# Changes to a minibinder against a transglycosylase SLT domain protein

The target is a transglycosylase SLT domain-containing protein from Rhodanobacteraceae.

Target sequence: MNRGYRRHGAIALALGLGVANACPVRADCIDDAARYQHVDPFVLRAIAYHESRMQPATVGRNTNGTLDIGVMGINTVHLPELSGYGIRPAHLRDGCTNAYIGAYYLRRKIDKYGNTWRAVAAYHSETPALGAAYATAIRRVLASWGVLDRPPGGMTPLSR

Starting binder sequence: MKKKLSDYSEKERKVIKKLFKKVGLPYTDEALKILGILIHMVLSGDIEFPKEDKKILKKIFKRY

Predicted complex (target, then binder):
């Protein structure tokens, strides 16, 4: 049981401050979200690692003034749509909920582009150069885990 | 995940309809796209939902 993650919450790792907000999201949440959406769990884990190092408290700032929130780097451009489903910004700070939202958006890209690295690129950006750089970064994470040669839900590695 | 409401049993559809009504969504195949997020929020306690209906949602959730 990883009860330490729940008791710590998502707080900075400073001594004497507690580490409640710094606990990584549990891998089983990411894997469950991937299974539900029929996306490759290793790809989803690699996105989580790349976006946040699995840390729910992570916030990235984009040059256009938007933020990437939480484990899966959910961009604040999505908040109007998510609000229409009853999903508030505070829900993005929950690691498991964030993972389910990320899996949903990856599935939308897979539905559009097929189960391909193009879909993974589009998760980050529809701009070809930015998306390609992102897909390369995700492939590099998978390679570092020794799993790049696996077909991610039907995707075929070119370097096979 | 199932892409059409007709792919769910009658018992499942009744519970999905209640959940969509709870969150203000129309009862449509399009709304199914976010069903997984909503089920997770029910099971985590973020959306209040009847205990017997939660059992059915959990079953849908585990199927995938």
């Amino acid at each position: 049981m990883n009860r330490g993650y729940r008791r710590h919450g998502a707080i900075a790792l400073a001594l004497g401050l507690g580490v409640a907000n710094a606990c990584p999201v549990r891998a089983d949440c990411i894997d469950d979200a991937a299974r539900y959406q029929h996306v490759d769990p290793f790809v989803l884990r690699a996105i989580a690692y790349h976006e946040s190092r699995m840390q729910p408290a992570t916030v990235g700032r984009n040059t256009n003034g938007t933020l990437d929130i939480g484990v899966m780097g959910i961009n604040t451009v999505h908040l109007p749509e998510l609000s229409g489903y009853g999903i508030r910004p505070a829900h993005l700070r929950d690691g498991c909920t964030n993972a389910y939202i990320g899996a949903y958006y990856l599935r939308r890209k897979i539905d559009k582009y097929g189960n391909t690295w193009r879909a993974v690129a589009a998760y980050h950006s529809e701009t070809p150069a930015l998306g390609a750089a992102y897909a390369t970064a995700i492939r590099r994470v998978l390679a570092s885990w020794g799993v790049l040669d696996r077909p991610p839900g039907g995707m075929t590695p070119l370097s096979r | 995940m199932k892409k059409k409401l007709s792919d769910y049993s009658e018992k499942e559809r009744k519970v999905i309809k209640k959940l969509f009504k709870k969150v203000g969504l129309p009862y449509t195949d399009e709304a199914l796209k976010i069903l997984g997020i909503l089920i997770h929020m029910v099971l985590s306690g973020d959306i209040e939902f009847p205990k017997e209906d939660k059992k059915i949602l959990k079953k849908i959730f585990k199927r995938y």

All structures and binding effects described here come from computation, not from experiment.

Trial 1. M1A, V23G and I34F are made together. The binder's terminal Met1 contacts target Tyr36 and His38, Val23 in helix 1 grazes target Gly84 and Tyr85, and Ile34 in helix 2 rests against target Tyr85 and Tyr104. The variant ranks far lower than the starting design. It has no reliable modelled placement on the target, and no single change can be blamed.

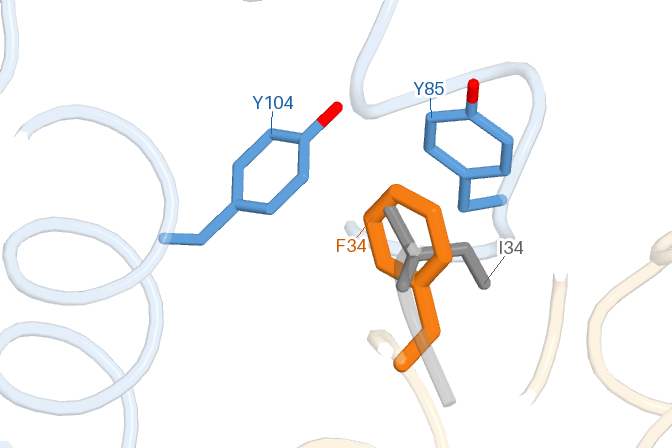
Close-up of I34F by target Tyr85 and Tyr104, with the old side chain gray, the new one orange and target residues blue. Throughout, dashed lines are the polar contacts of just the one model drawn; the text follows the consensus of the predictions, so the two can differ.

Trial 2. G36A adds a methyl group in helix 2, where the binder's Gly36 makes a backbone hydrogen bond to target Tyr36. Predicted binding stays about the same, so the starting design remains the best so far. Alanine touches target Tyr36 and Tyr100, and the backbone bond now comes from binder Leu32. There seems to be room for a methyl but little to gain from it.

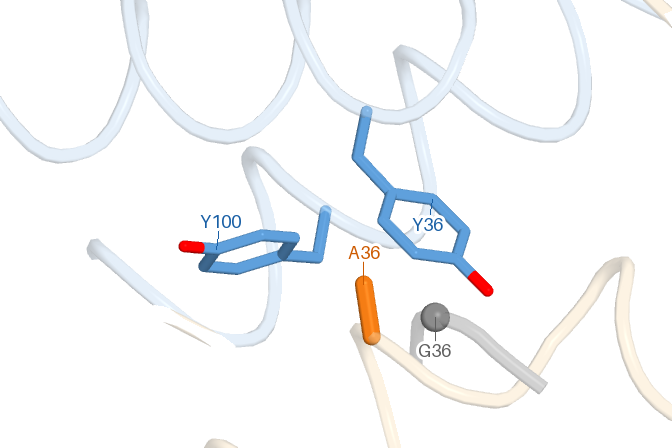
G36A with target Tyr36 and Tyr100.

Trial 3. M41E replaces a helix 2 methionine that lies against target Ile87 and His91. The change is predicted to destabilize the complex severely. No dependable bound arrangement emerges, probably because a charged carboxylate is costly to bury against the hydrocarbon of Ile87.

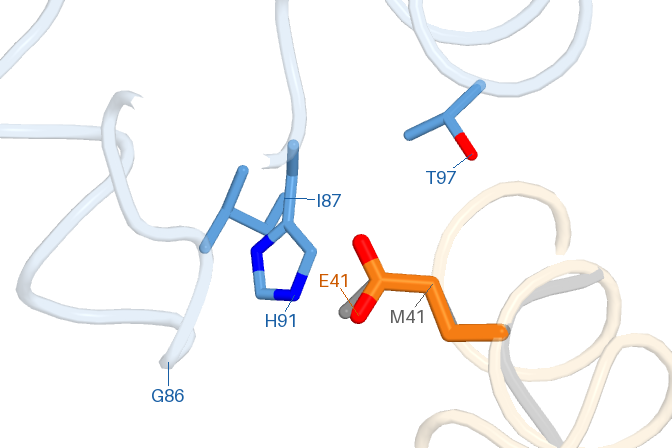
M41E, laid onto the earlier design's pose, with target Gly86, Ile87, His91 and Thr97.

Trial 4. This trial combines K33S, L35R and F61Y. In helix 2, Lys33 brushes target Gln37 and Tyr104, and Leu35 brushes target Tyr36. Phe61 in helix 3 leans on target Tyr100. The ranking hardly moves, and the changes are not kept. The new arginine and tyrosine hydrogen-bond to target Tyr36 and Tyr100 respectively, while binder Gly36 and Tyr64 lose backbone bonds. Gains and losses may cancel.

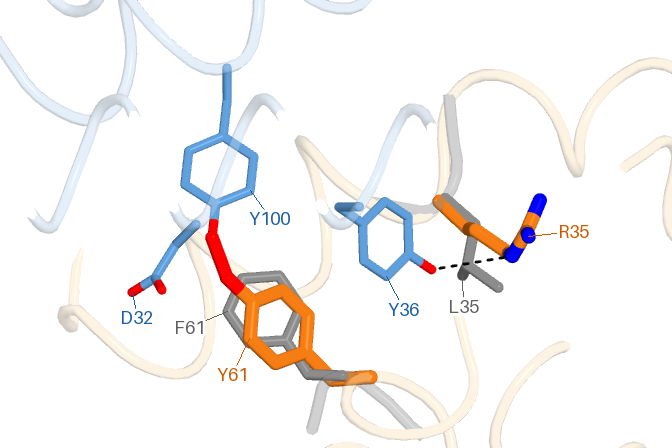
F61Y and L35R with target Asp32, Tyr36 and Tyr100.

Trial 5. H40Q alters a helix 2 histidine that sits against target Cys96, Thr97 and Tyr100 and hydrogen-bonds to Thr97. This variant is predicted to bind far better and becomes the best design so far. Glutamine keeps the same neighbours but lacks the hydrogen bond. Its flexible amide may fit more easily in this design, though the contacts do not explain so large a gain.

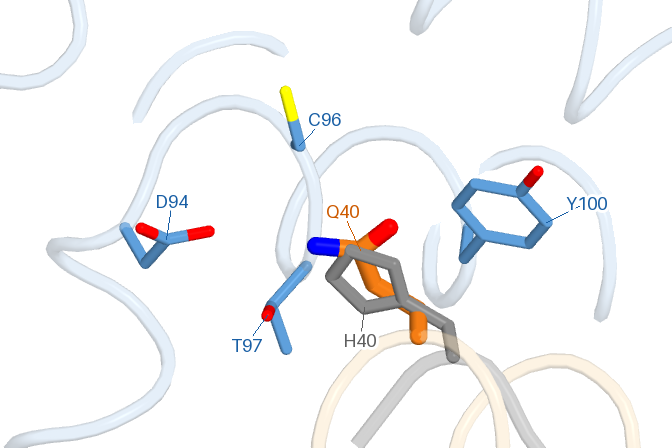
H40Q with target Asp94, Cys96, Thr97 and Tyr100.

Trial 6. D46K reverses the charge of a binder loop residue that touches target His91. Against the best design so far, it is expected to hurt considerably. Lysine still reaches His91 and even forms a salt bridge with target Asp94, so the contacts alone give no reason. Aspartate may instead help shape the loop after helix 2, or suit the neighbouring histidine better.

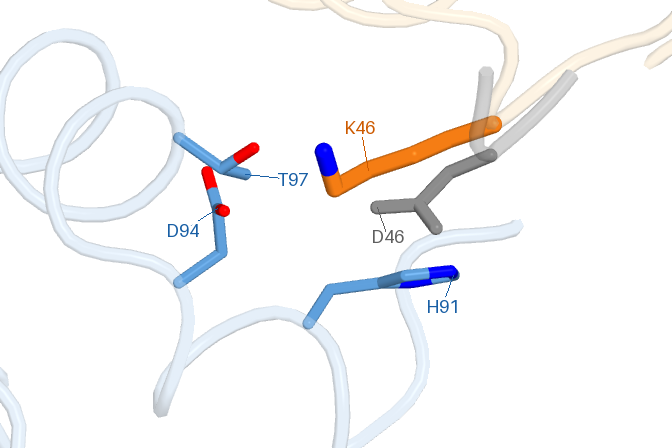
D46K with target His91, Asp94 and Thr97.

Trial 7. Y8V shrinks a binder loop residue that only skims target Tyr36. The design ranks lower. Valine makes no lasting contact with the target, and binder Lys3 moves onto Tyr36 as Met1 leaves it. The tyrosine ring may help organize the binder's N-terminal loop.

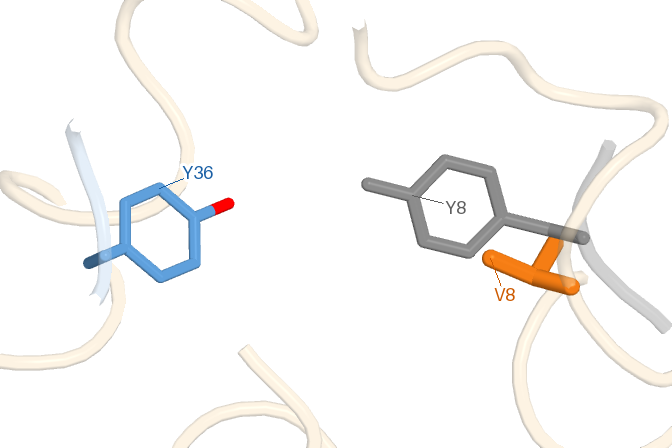
Y8V with target Tyr36.

Trial 8. I34M swaps the branched helix 2 side chain that meets target Tyr85 and Tyr104 for a longer, flexible one. Predicted binding is much worse. Methionine touches the same tyrosines, so lost contacts are not the cause. Its extra reach may crowd the space beside the rings.

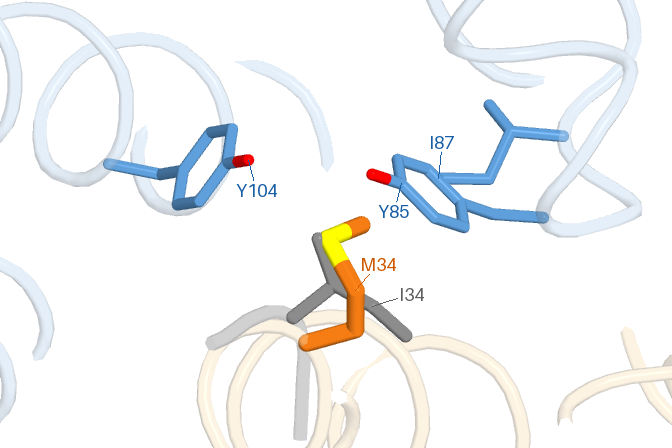
I34M with target Tyr85, Ile87 and Tyr104.

Trial 9. I34A trims that same isoleucine, next to target Tyr85 and Tyr104, to a methyl group. The variant ranks about level with the best design so far, and Ile34 stays. Alanine keeps the contact with Tyr85 and gives up Tyr104. Together with trial 8, this suggests that the site tolerates a gap more readily than extra length.

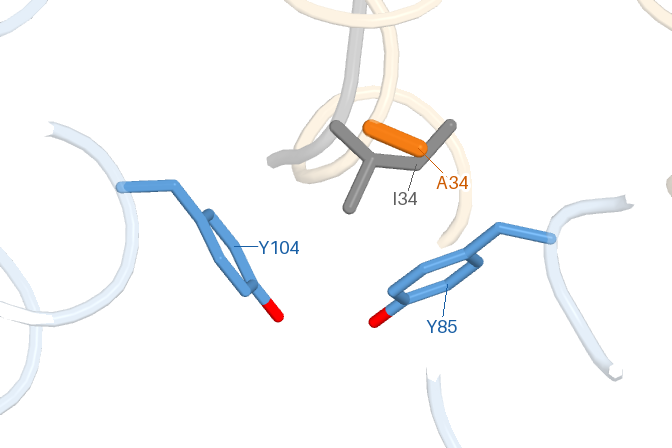
I34A with target Tyr85 and Tyr104.

Trial 10. S44Q lengthens a helix 2 serine that has only a glancing contact with target Thr97. A large destabilization of the complex is predicted. The binder's placement becomes uncertain, so the new contacts cannot be read. The serine may occupy a spot too tight for glutamine.

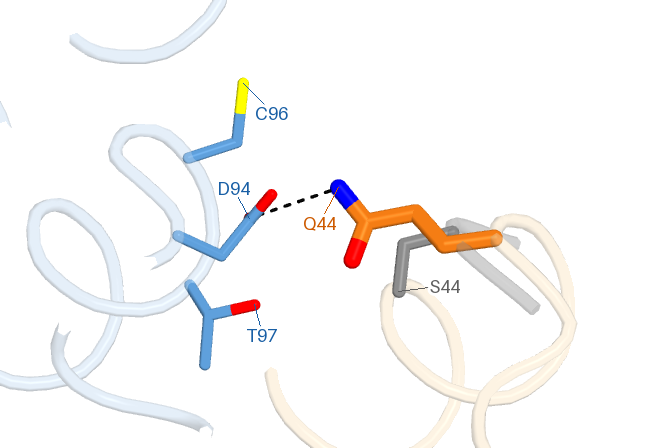
S44Q with target Asp94, Cys96 and Thr97.

Trial 11. V23Y, S44Q and F61W each enlarge a binder side chain. Val23 lightly touches target Tyr85, Ser44 lightly touches target Thr97, and Phe61 now lies against target Tyr36 and Tyr100. The combination ranks much lower, with no trustworthy model of the complex. S44Q did this alone, so the result says little about either new aromatic ring.

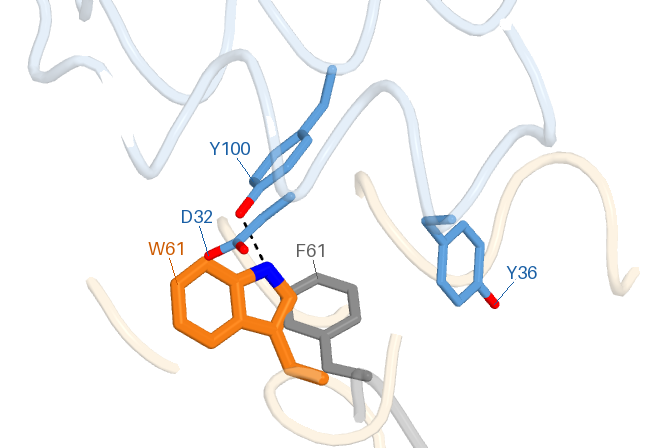
F61W with target Asp32, Tyr36 and Tyr100.

Trial 12. K3R changes a lysine in the binder's N-terminal loop. It forms a salt bridge with target Asp111 in the starting design but has no stable partner in the best design so far. The change is predicted to stabilize the complex and is carried forward with H40Q. Arginine lies against target Tyr36, replacing Met1 there, and hydrogen-bonds to its backbone and side chain. The flat guanidinium group, with its several hydrogen-bond donors, probably grips this site better than lysine's amine.

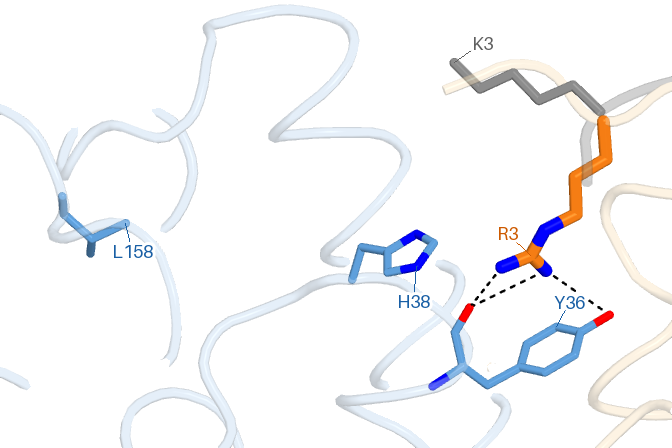
K3R with target Tyr36, His38 and Leu158.

Trial 13. K33N shortens the helix 2 lysine that brushes target Gln37 and Tyr104. The variant is predicted to bind far worse. Asparagine keeps those faint contacts, while binder Arg3 loses its hydrogen bond to the side chain of target Tyr36. Asparagine's poor fit in helices may contribute, but serine was tolerated here alongside other changes in trial 4, so the cause is uncertain.

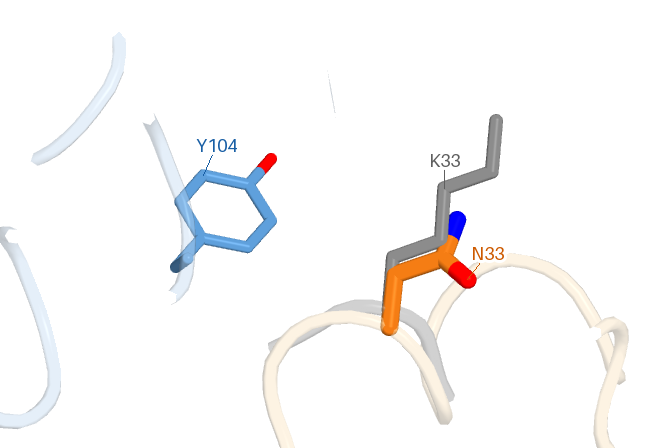
K33N with target Tyr104.

Trial 14. R3F, I34V and D46N are applied together. Binder Arg3 hydrogen-bonds to target Tyr36, Ile34 meets target Tyr85 and Tyr104, and Asp46 touches target His91. The set is expected to hurt badly. Each new residue keeps its neighbours, but phenylalanine cannot make arginine's hydrogen bonds. That loss is a plausible cause, as is removing the charge at position 46, and the trial cannot separate the changes.

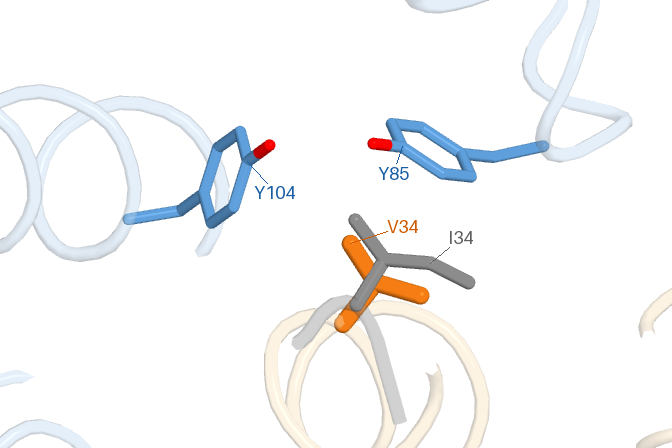
I34V with target Tyr85 and Tyr104.

Trial 15. This trial makes A31M, Q40H and F61K. In helix 2, Ala31 has no consistent target contact, and Gln40 sits against target Cys96, Thr97 and Tyr100. Phe61 in helix 3 contacts target Tyr36 and Tyr100. The variant ranks higher and becomes the best design so far. Met31 reaches target Tyr85, His40 hydrogen-bonds to target Asp94 and Thr97, and Lys61 forms a salt bridge with target Asp32. Added nonpolar contact and charge pairing may both help, but no change is isolated. Since histidine ranked far below glutamine in trial 5, its return may depend on the new context or simply be outweighed by the other changes.

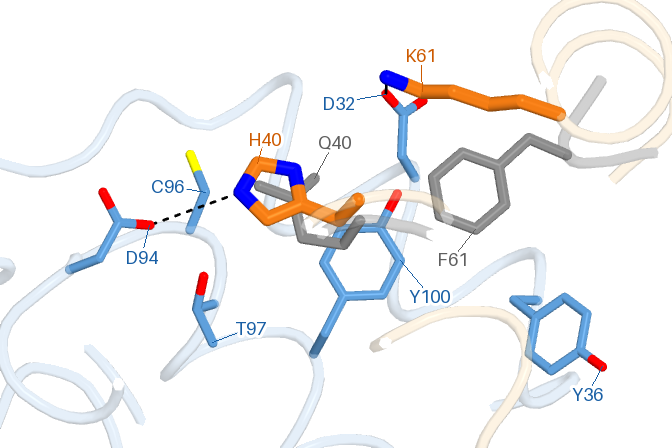
Q40H and F61K with target Asp32, Tyr36, Asp94, Cys96, Thr97 and Tyr100.

Trial 16. R3E reverses the charge of binder Arg3, which lies against target Tyr36 and now hydrogen-bonds to its backbone and to target His38. The ranking drops sharply. Glutamate only grazes Tyr36, and binder Tyr64 loses contact with target Tyr100. A carboxylate cannot donate hydrogen bonds as arginine does, which likely loosens this end of the interface.

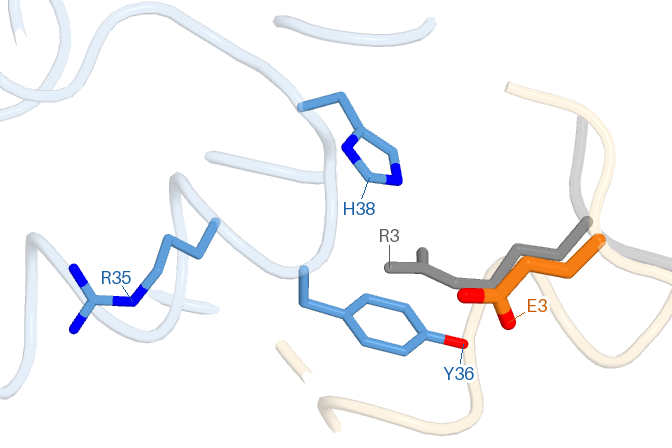
R3E with target Arg35, Tyr36 and His38.

The best design overall comes from trial 15. It carries K3R, A31M and F61K, with position 40 back to histidine. It ranks far higher than the starting design, and its interface is predicted with confidence.

Final binder sequence: MKRKLSDYSEKERKVIKKLFKKVGLPYTDEMLKILGILIHMVLSGDIEFPKEDKKILKKIKKRY

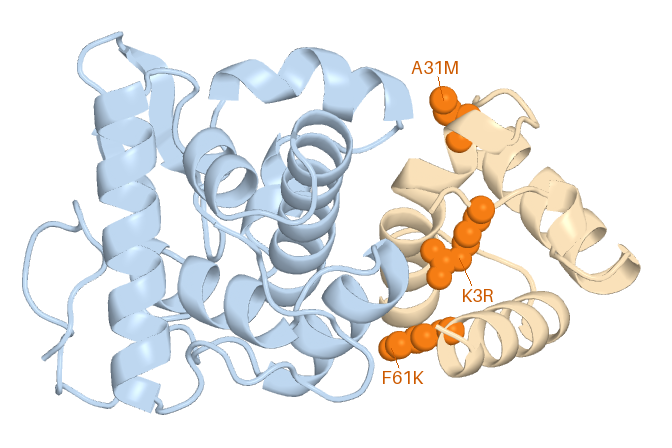
The whole final complex, with the target pale blue, the binder pale orange and side chains that differ from the start as orange spheres.

For this target, the predictions favor a helix with a nonpolar face set against Tyr85, Ile87, Tyr100, Ile101 and Tyr104. Binder Ile37 lies at the centre, though it is never varied, with Leu25, Met31 and Ile34 on target Tyr85 and Met41 against target Ile87 and His91. Position 34 accepts isoleucine or alanine. Position 40 suits a polar side chain beside target Thr97: glutamine in the starting context, or histidine in the company of Met31 and Lys61.

At the edges, the predictions favor arginine at binder position 3, donating hydrogen bonds around target Tyr36 and His38. Lysine at position 61, paired with target Asp32, also belongs to the best design, though it is never tested alone. Binder Tyr8, Lys33, Ser44 and Asp46 are worth keeping despite their modest contacts.

The predictions argue against glutamate at binder positions 3 and 41, methionine at 34, glutamine at 44, asparagine at 33, lysine at 46 and valine at 8. They also show that a new salt bridge or hydrogen bond does not by itself improve predicted binding.